Biochemist: The target is a DUF4160 domain-containing protein from the PVC group.

Target sequence: MPKVACFQIPGLTCWFWSNDHEPPHFHVKRDGEWELRVKFLESVDQMFELVWGAEPKAKLLRKITQAVAENRMNLLAEWEANVNQ

Starting nanobody: DVQLVESGGGLVQPGGSLRLSCAASGRSFSASEMGWFRQAPGKAREFVVAISWTGRTNDAVSLEGRFTISRDNAKNTVYLQINSLRPEDTAVYYCASELLEYSPSRGRDVYNIYWGQGTLVTVSS

Folding the sequences together gives this model.
Amino acid sequence: MPKVACFQIPGLTCWFWSNDHEPPHFHVKRDGEWELRVKFLESVDQMFELVWGAEPKAKLLRKITQAVAENRMNLLAEWEANVNQ
Amino acid sequence: DVQLVESGGGLVQPGGSLRLSCAASGRSFSASEMGWFRQAPGKAREFVVAISWTGRTNDAVSLEGRFTISRDNAKNTVYLQINSLRPEDTAVYYCASELLEYSPSRGRDVYNIYWGQGTLVTVSS
């Protein structure tokens, strides 16, 4: 389970799975509370998909959005390296 | 259509410096985030550095600040300055452009990444 290397957000775990081909995405969770898929090539209104748990607070979603915007090309490189396309 | 053409690669000695160029044509250079990636033989493509349309830069920490990106909007060109070259910097270097565009197949705007053909940098003693 390769972790996202290009940024860290305190209290969250961000990682890739090798078994998902599209669209490019990573996962983020707060232990015991929620998990999201983050489709980092989608626009903000399509970027987040709740996998389980309670919807994260808007401030936290904005932090994730900012990290994606600052690292989108790097995220793609990491995804390609870990998903083995 | 976005087209990216890299140039400036070649053979250099360790400790040297090299400046790569990427000429961009097509739409929306001024709205694009631009970046450099590299791929060494037998390895995955690796992020090097990016520059936003406002000029803010973001570089790979593992490269220790030896790689500097800049852009010249008048020439629709981005540059990569590589200093203190090491043999492990040997790779094909790719320019990349990130642009938010309408996708007919998705029915919405998505970020598309466009790639150049690459320019080879070889560092050998």

Structural biologist: None of these binders has been made or tested, so all structures and binding effects are predictions.

Biochemist: Numbering sequentially along each chain, what does the nanobody replacement Arg106→Thr do?

Structural biologist: Predicted binding is unchanged. In CDR3, Arg106 forms a salt bridge with target Glu42, while threonine makes no lasting contact. The bridge seems dispensable, perhaps because binder Arg108 also pairs with Glu42. The starting design remains the running best.

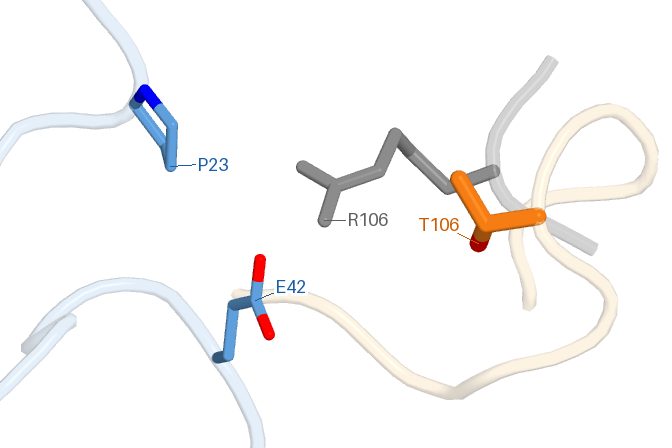
Arg106→Thr near target Pro23 and Glu42, with the old side chain gray, the new one orange and target residues blue. Each close-up shows one of several predicted models, with close polar atoms joined by dashes; some don't hold up in repeat predictions, and the text doesn't count them.

Biochemist: And Glu33→Ser, in CDR1?

Structural biologist: Computed binding stays about level. Glutamate rests against target Met73, which the shorter serine only grazes, so that contact apparently contributes little. Glu33 stays.

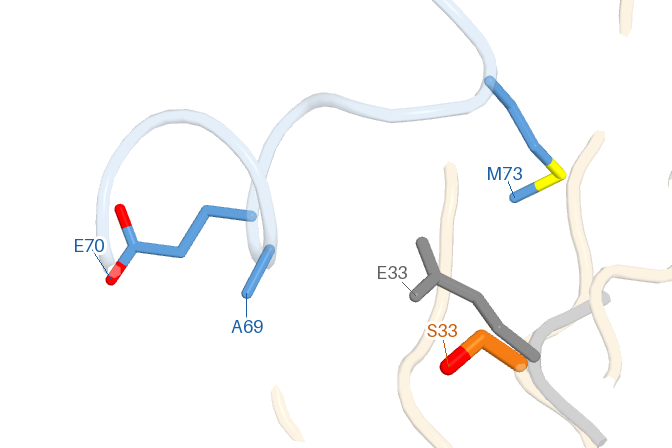
Glu33→Ser beside target Ala69, Glu70 and Met73.

Biochemist: What about Asn58→Tyr/Ala96→Ile/Tyr111→Gln?

Structural biologist: The calculation strongly disfavors it. Asn58, in CDR2, hydrogen-bonds to target Asn71 and the Glu70 backbone. In CDR3, Ala96 grazes target Met73, while Tyr111 lies against target Leu41, Glu42 and Arg72 and shares a backbone hydrogen bond with Leu41. The variant has no reliable pose, and blame cannot be divided.

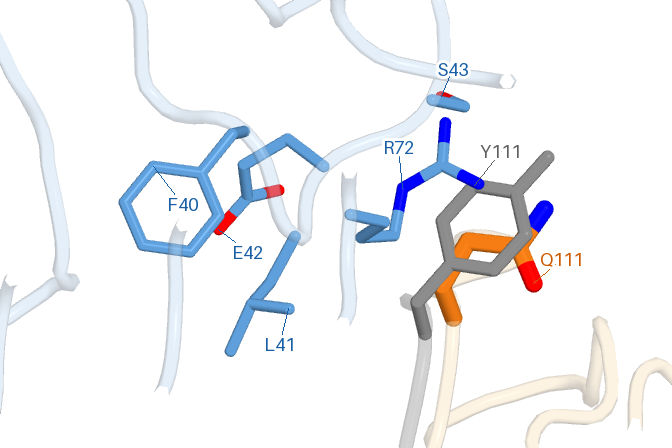
Tyr111→Gln near target Leu41, Glu42 and Arg72.

Biochemist: How does Asn58→Gly/Val110→Thr/Tyr111→Ile fare?

Structural biologist: It is far less likely to bind, by the model, which cannot place it confidently. Val110 only brushes target Leu41 and Glu42, so the likelier costs are losing the hydrogen-bonding amide at 58 and the broad ring at 111.

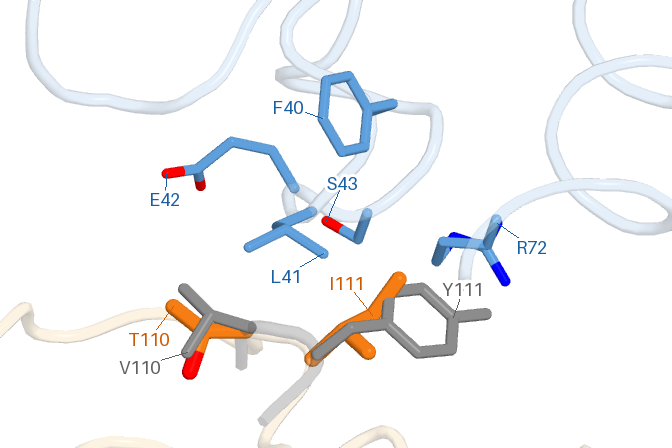
Val110→Thr/Tyr111→Ile near target Leu41, Glu42 and Arg72.

Biochemist: And Val110→Asp/Tyr111→Asp?

Structural biologist: Computed binding goes down sharply, with no dependable pose even though binder Asn58 is intact. Two carboxylates would probably suit neither the greasy Leu41 nor the acidic Glu42 of the target.

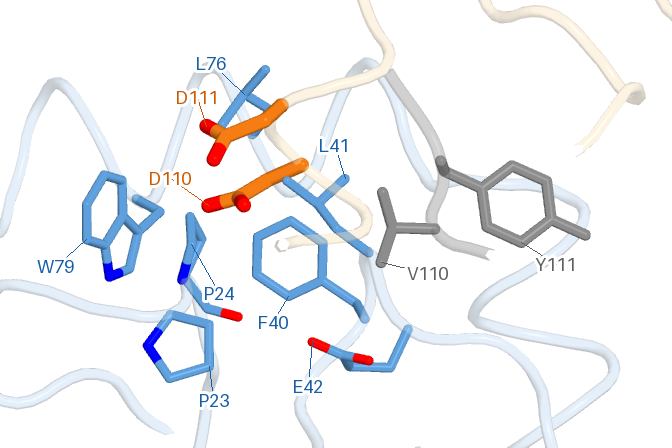
Val110→Asp/Tyr111→Asp overlaid on the earlier pose, near target Pro24, Leu41 and Glu42.

Biochemist: What happens with Glu33→Lys/Gly35→Leu/Arg106→Glu?

Structural biologist: Predicted binding is greatly reduced, and the placement becomes uncertain. Glu33 and, faintly, Gly35 contact target Met73 from CDR1. Leucine might crowd that methionine, and Glu106 might repel its former partner, target Glu42, but these effects are not separated.

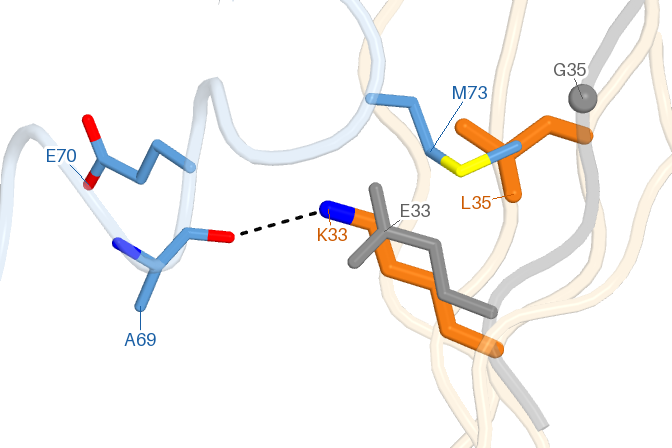
Glu33→Lys/Gly35→Leu beside target Ala69, Glu70 and Met73.

Biochemist: And Gly35→Ile/Arg56→Gly/Asn58→Thr?

Structural biologist: It is strongly disfavored, with no trustworthy pose. Arg56, in CDR2, only skims target Glu70. More plausibly, isoleucine crowds target Met73, or threonine cannot reproduce the asparagine's hydrogen bonds. The starting design is still the running best.

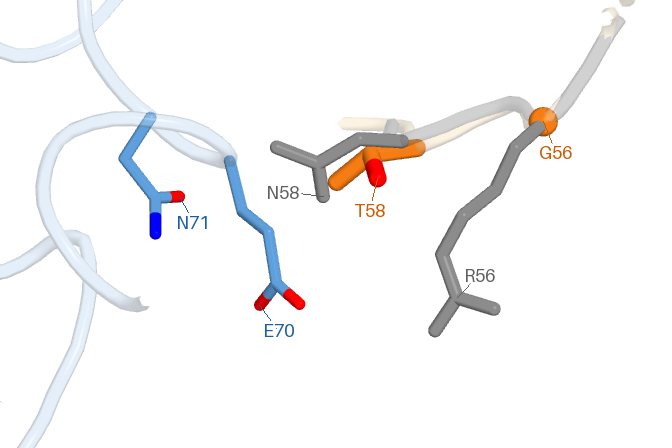
Arg56→Gly/Asn58→Thr overlaid on the earlier pose, near target Glu70 and Asn71.

Biochemist: What does Glu33→Arg do?

Structural biologist: It is predicted to boost binding and becomes the running best. Both side chains lean on target Met73, so the contacts do not explain the gain. A positive charge may suit the neighborhood of target Glu70, though no salt bridge appears.

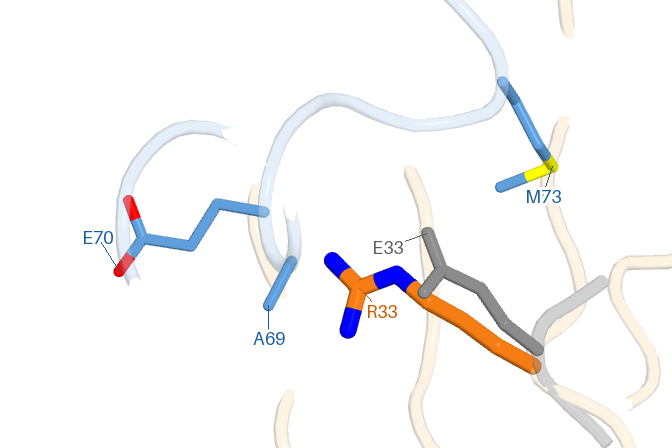
Glu33→Arg beside target Ala69, Glu70 and Met73.

Biochemist: On that background, Ser97→Pro/Tyr111→Asp?

Structural biologist: Computed binding drops steeply, and no convincing pose emerges. Ser97 has only a glancing contact with target Met73, but proline could distort the base of CDR3. Aspartate also removes the ring that lies against target Leu41 and Arg72.

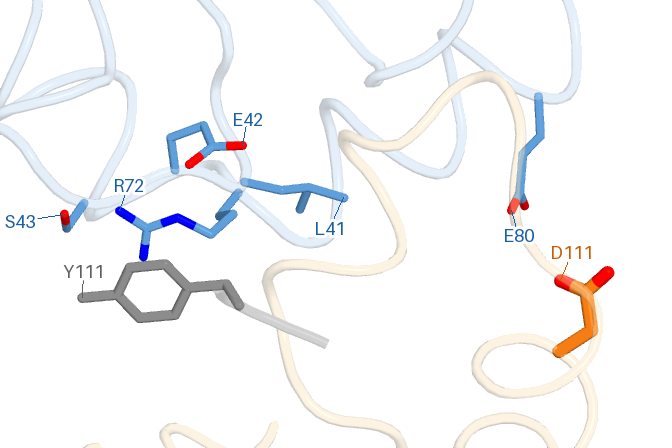
Tyr111→Asp overlaid on the earlier pose, near target Leu41, Glu42 and Arg72.

Biochemist: How about Arg56→Lys/Tyr111→Phe?

Structural biologist: Predicted binding is essentially unchanged, so neither replacement is kept at this step. Neither residue at 56 holds a steady contact. Phenylalanine preserves the packing against target Leu41 and Arg72 and the backbone bond to Leu41, suggesting that tyrosine's hydroxyl is unnecessary.

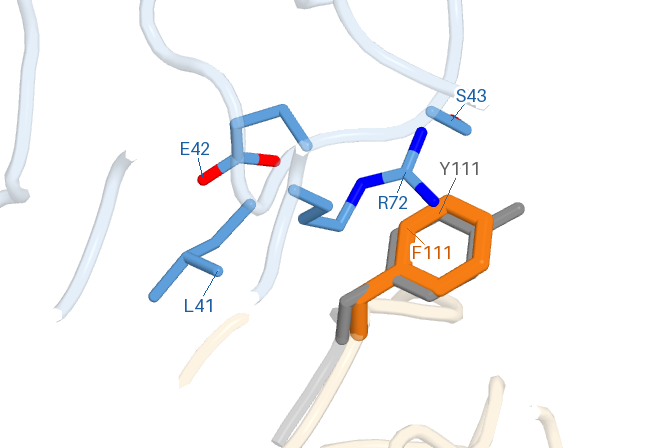
Tyr111→Phe near target Leu41, Glu42 and Arg72.

Biochemist: And Gly35→Arg/Tyr111→Leu?

Structural biologist: The model finds it much less likely to bind and gives no secure placement. Arginine may not fit where glycine sits close to target Met73, and leucine, although hydrophobic, lacks the flat face that tyrosine offers target Leu41 and Arg72. Either could be responsible.

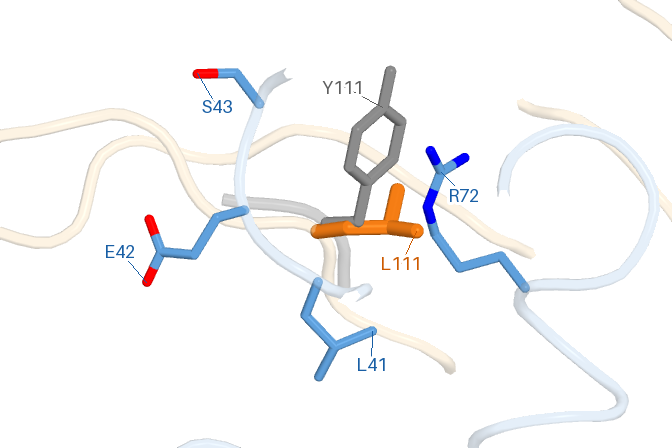
Tyr111→Leu overlaid on the earlier pose, near target Leu41, Glu42 and Arg72.

Biochemist: What comes of Arg33→Glu/Arg56→Lys?

Structural biologist: Predicted binding is reduced. Position 33 still meets target Met73, and 56 still has no steady partner. Binder Phe37 even gains contact with target Ala77, and binder Asn58 a hydrogen bond to the target's Glu70 backbone, so contacts do not account for the decline. It does fit the earlier preference for Arg33, which stays.

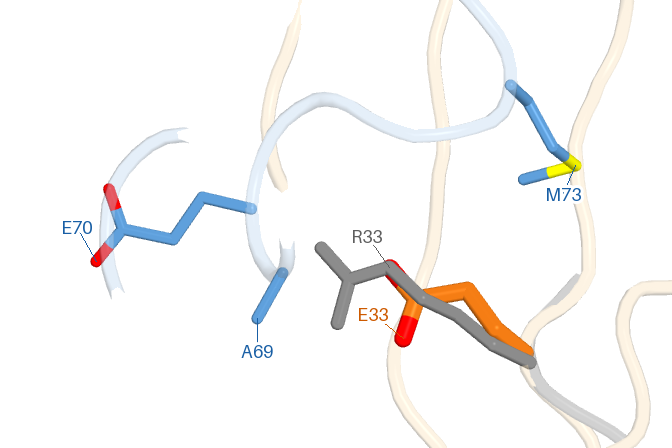
Arg33→Glu beside target Ala69, Glu70 and Met73.

Biochemist: And Arg56→Lys/Tyr111→Phe/Ile113→Phe?

Structural biologist: Computed binding goes up, and all three enter the running best. The first two were neutral together, which points to Phe113, in CDR3. Isoleucine contacts target Met73 and Leu76, while the larger ring also reaches Leu41 and Arg72, probably filling that largely nonpolar patch better. Lys56 remains without a partner, and Phe111 keeps its contacts and adds target Glu42.

Elsewhere, binder Arg33 gains a hydrogen bond to the target's Ala69 backbone, and framework Phe37 and Ala44 meet target Ala77 and Ala81, respectively. Binder Phe37 loses contact with target Asn74, as does binder Glu98 with Met73.

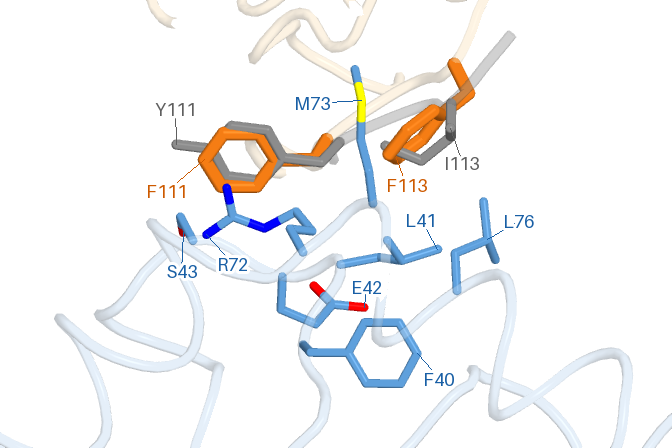
Tyr111→Phe/Ile113→Phe among target Leu41, Arg72, Met73 and Leu76.

Biochemist: What about Ser32→Ala/Val110→Tyr?

Structural biologist: The calculation favors it, making it the running best. Position 32, in CDR1, has no steady target contact before or after. Tyrosine settles against target Leu41 and Glu42, which valine only brushes. That added surface is the likelier cause, though neither replacement appears alone.

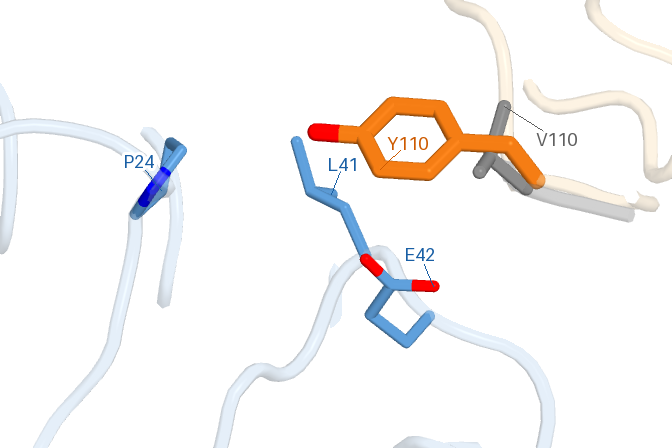
Val110→Tyr near target Pro24, Leu41 and Glu42.

Biochemist: And Ser97→Thr/Glu98→Thr/Asp109→Leu, all in CDR3?

Structural biologist: It is predicted to diminish binding severely, leaving no reliable pose. Ser97 skims target Met73, and Asp109 skims target Glu42 and Ser43. Glu98, however, packs and forms a salt bridge with target Arg72. Losing that charge pair is a plausible cause, as is a change in loop shape.

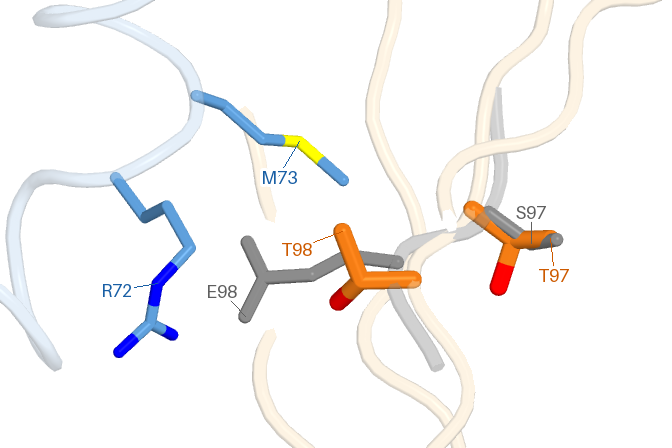
Ser97→Thr/Glu98→Thr overlaid on the earlier pose, near target Arg72 and Met73.

Biochemist: How does Ala50→Gln/Tyr110→Arg/Phe113→Gly do?

Structural biologist: Predicted binding is greatly reduced. In CDR2, position 50 trades a faint contact with target Met73 for a hydrogen bond to the Glu70 backbone. Arg110 still meets target Leu41 and forms a salt bridge with Glu42. But Gly113 merely grazes target Leu76, abandoning the ring's packing across Leu41, Arg72, Met73 and Leu76.

Binder Phe37, Glu98 and Trp115 pick up contacts with target Asn74, Met73 and Ala77, respectively, while binder Arg33, Ala44 and Arg45 lose theirs with Ala69, Ala81 and Glu80. The new polar bonds probably cannot offset the missing ring, although the replacements are not separated.

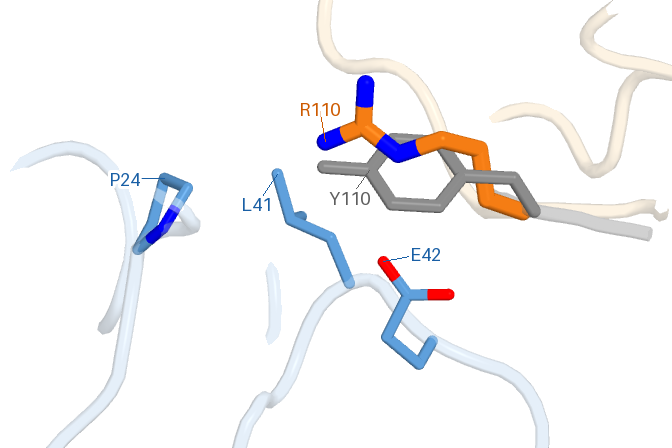
Tyr110→Arg near target Pro24, Leu41 and Glu42.

Biochemist: Which design is best overall?

Structural biologist: The one carrying Ser32→Ala/Glu33→Arg/Arg56→Lys/Val110→Tyr/Tyr111→Phe/Ile113→Phe. Its predicted binding is far better than the starting design's, and its interface is modelled with confidence.

Final nanobody: DVQLVESGGGLVQPGGSLRLSCAASGRSFSAARMGWFRQAPGKAREFVVAISWTGKTNDAVSLEGRFTISRDNAKNTVYLQINSLRPEDTAVYYCASELLEYSPSRGRDYFNFYWGQGTLVTVSS

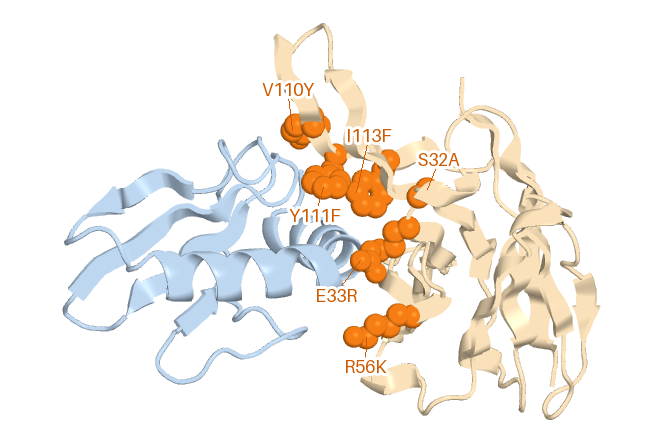
The whole final complex, with the target pale blue, the binder pale orange and side chains that differ from the start as orange spheres.

Biochemist: So what does this target want from a binder?

Structural biologist: The predictions favor aromatic side chains in CDR3: tyrosine at 110 against target Leu41 and Glu42, phenylalanine or tyrosine at 111 with its backbone bonded to Leu41, and phenylalanine at 113 spanning Leu41, Arg72, Met73 and Leu76. They also favor arginine at 33, beside target Ala69 and Met73.

Around these, the best model retains binder Asn58 bonded to target Glu70 and Asn71, and salt bridges from binder Glu98, Arg108 and Arg45 to target Arg72, Glu42 and Glu80, respectively. Framework Phe37 and Phe47 help cover target Met73. Lysine at 56 and threonine at 106 appear tolerated.

The calculations argue against a nonaromatic residue at 111, bulk at 35, glycine at 113, and replacing Asn58 or Glu98. Each of those warnings comes from combined replacements, so none is established singly.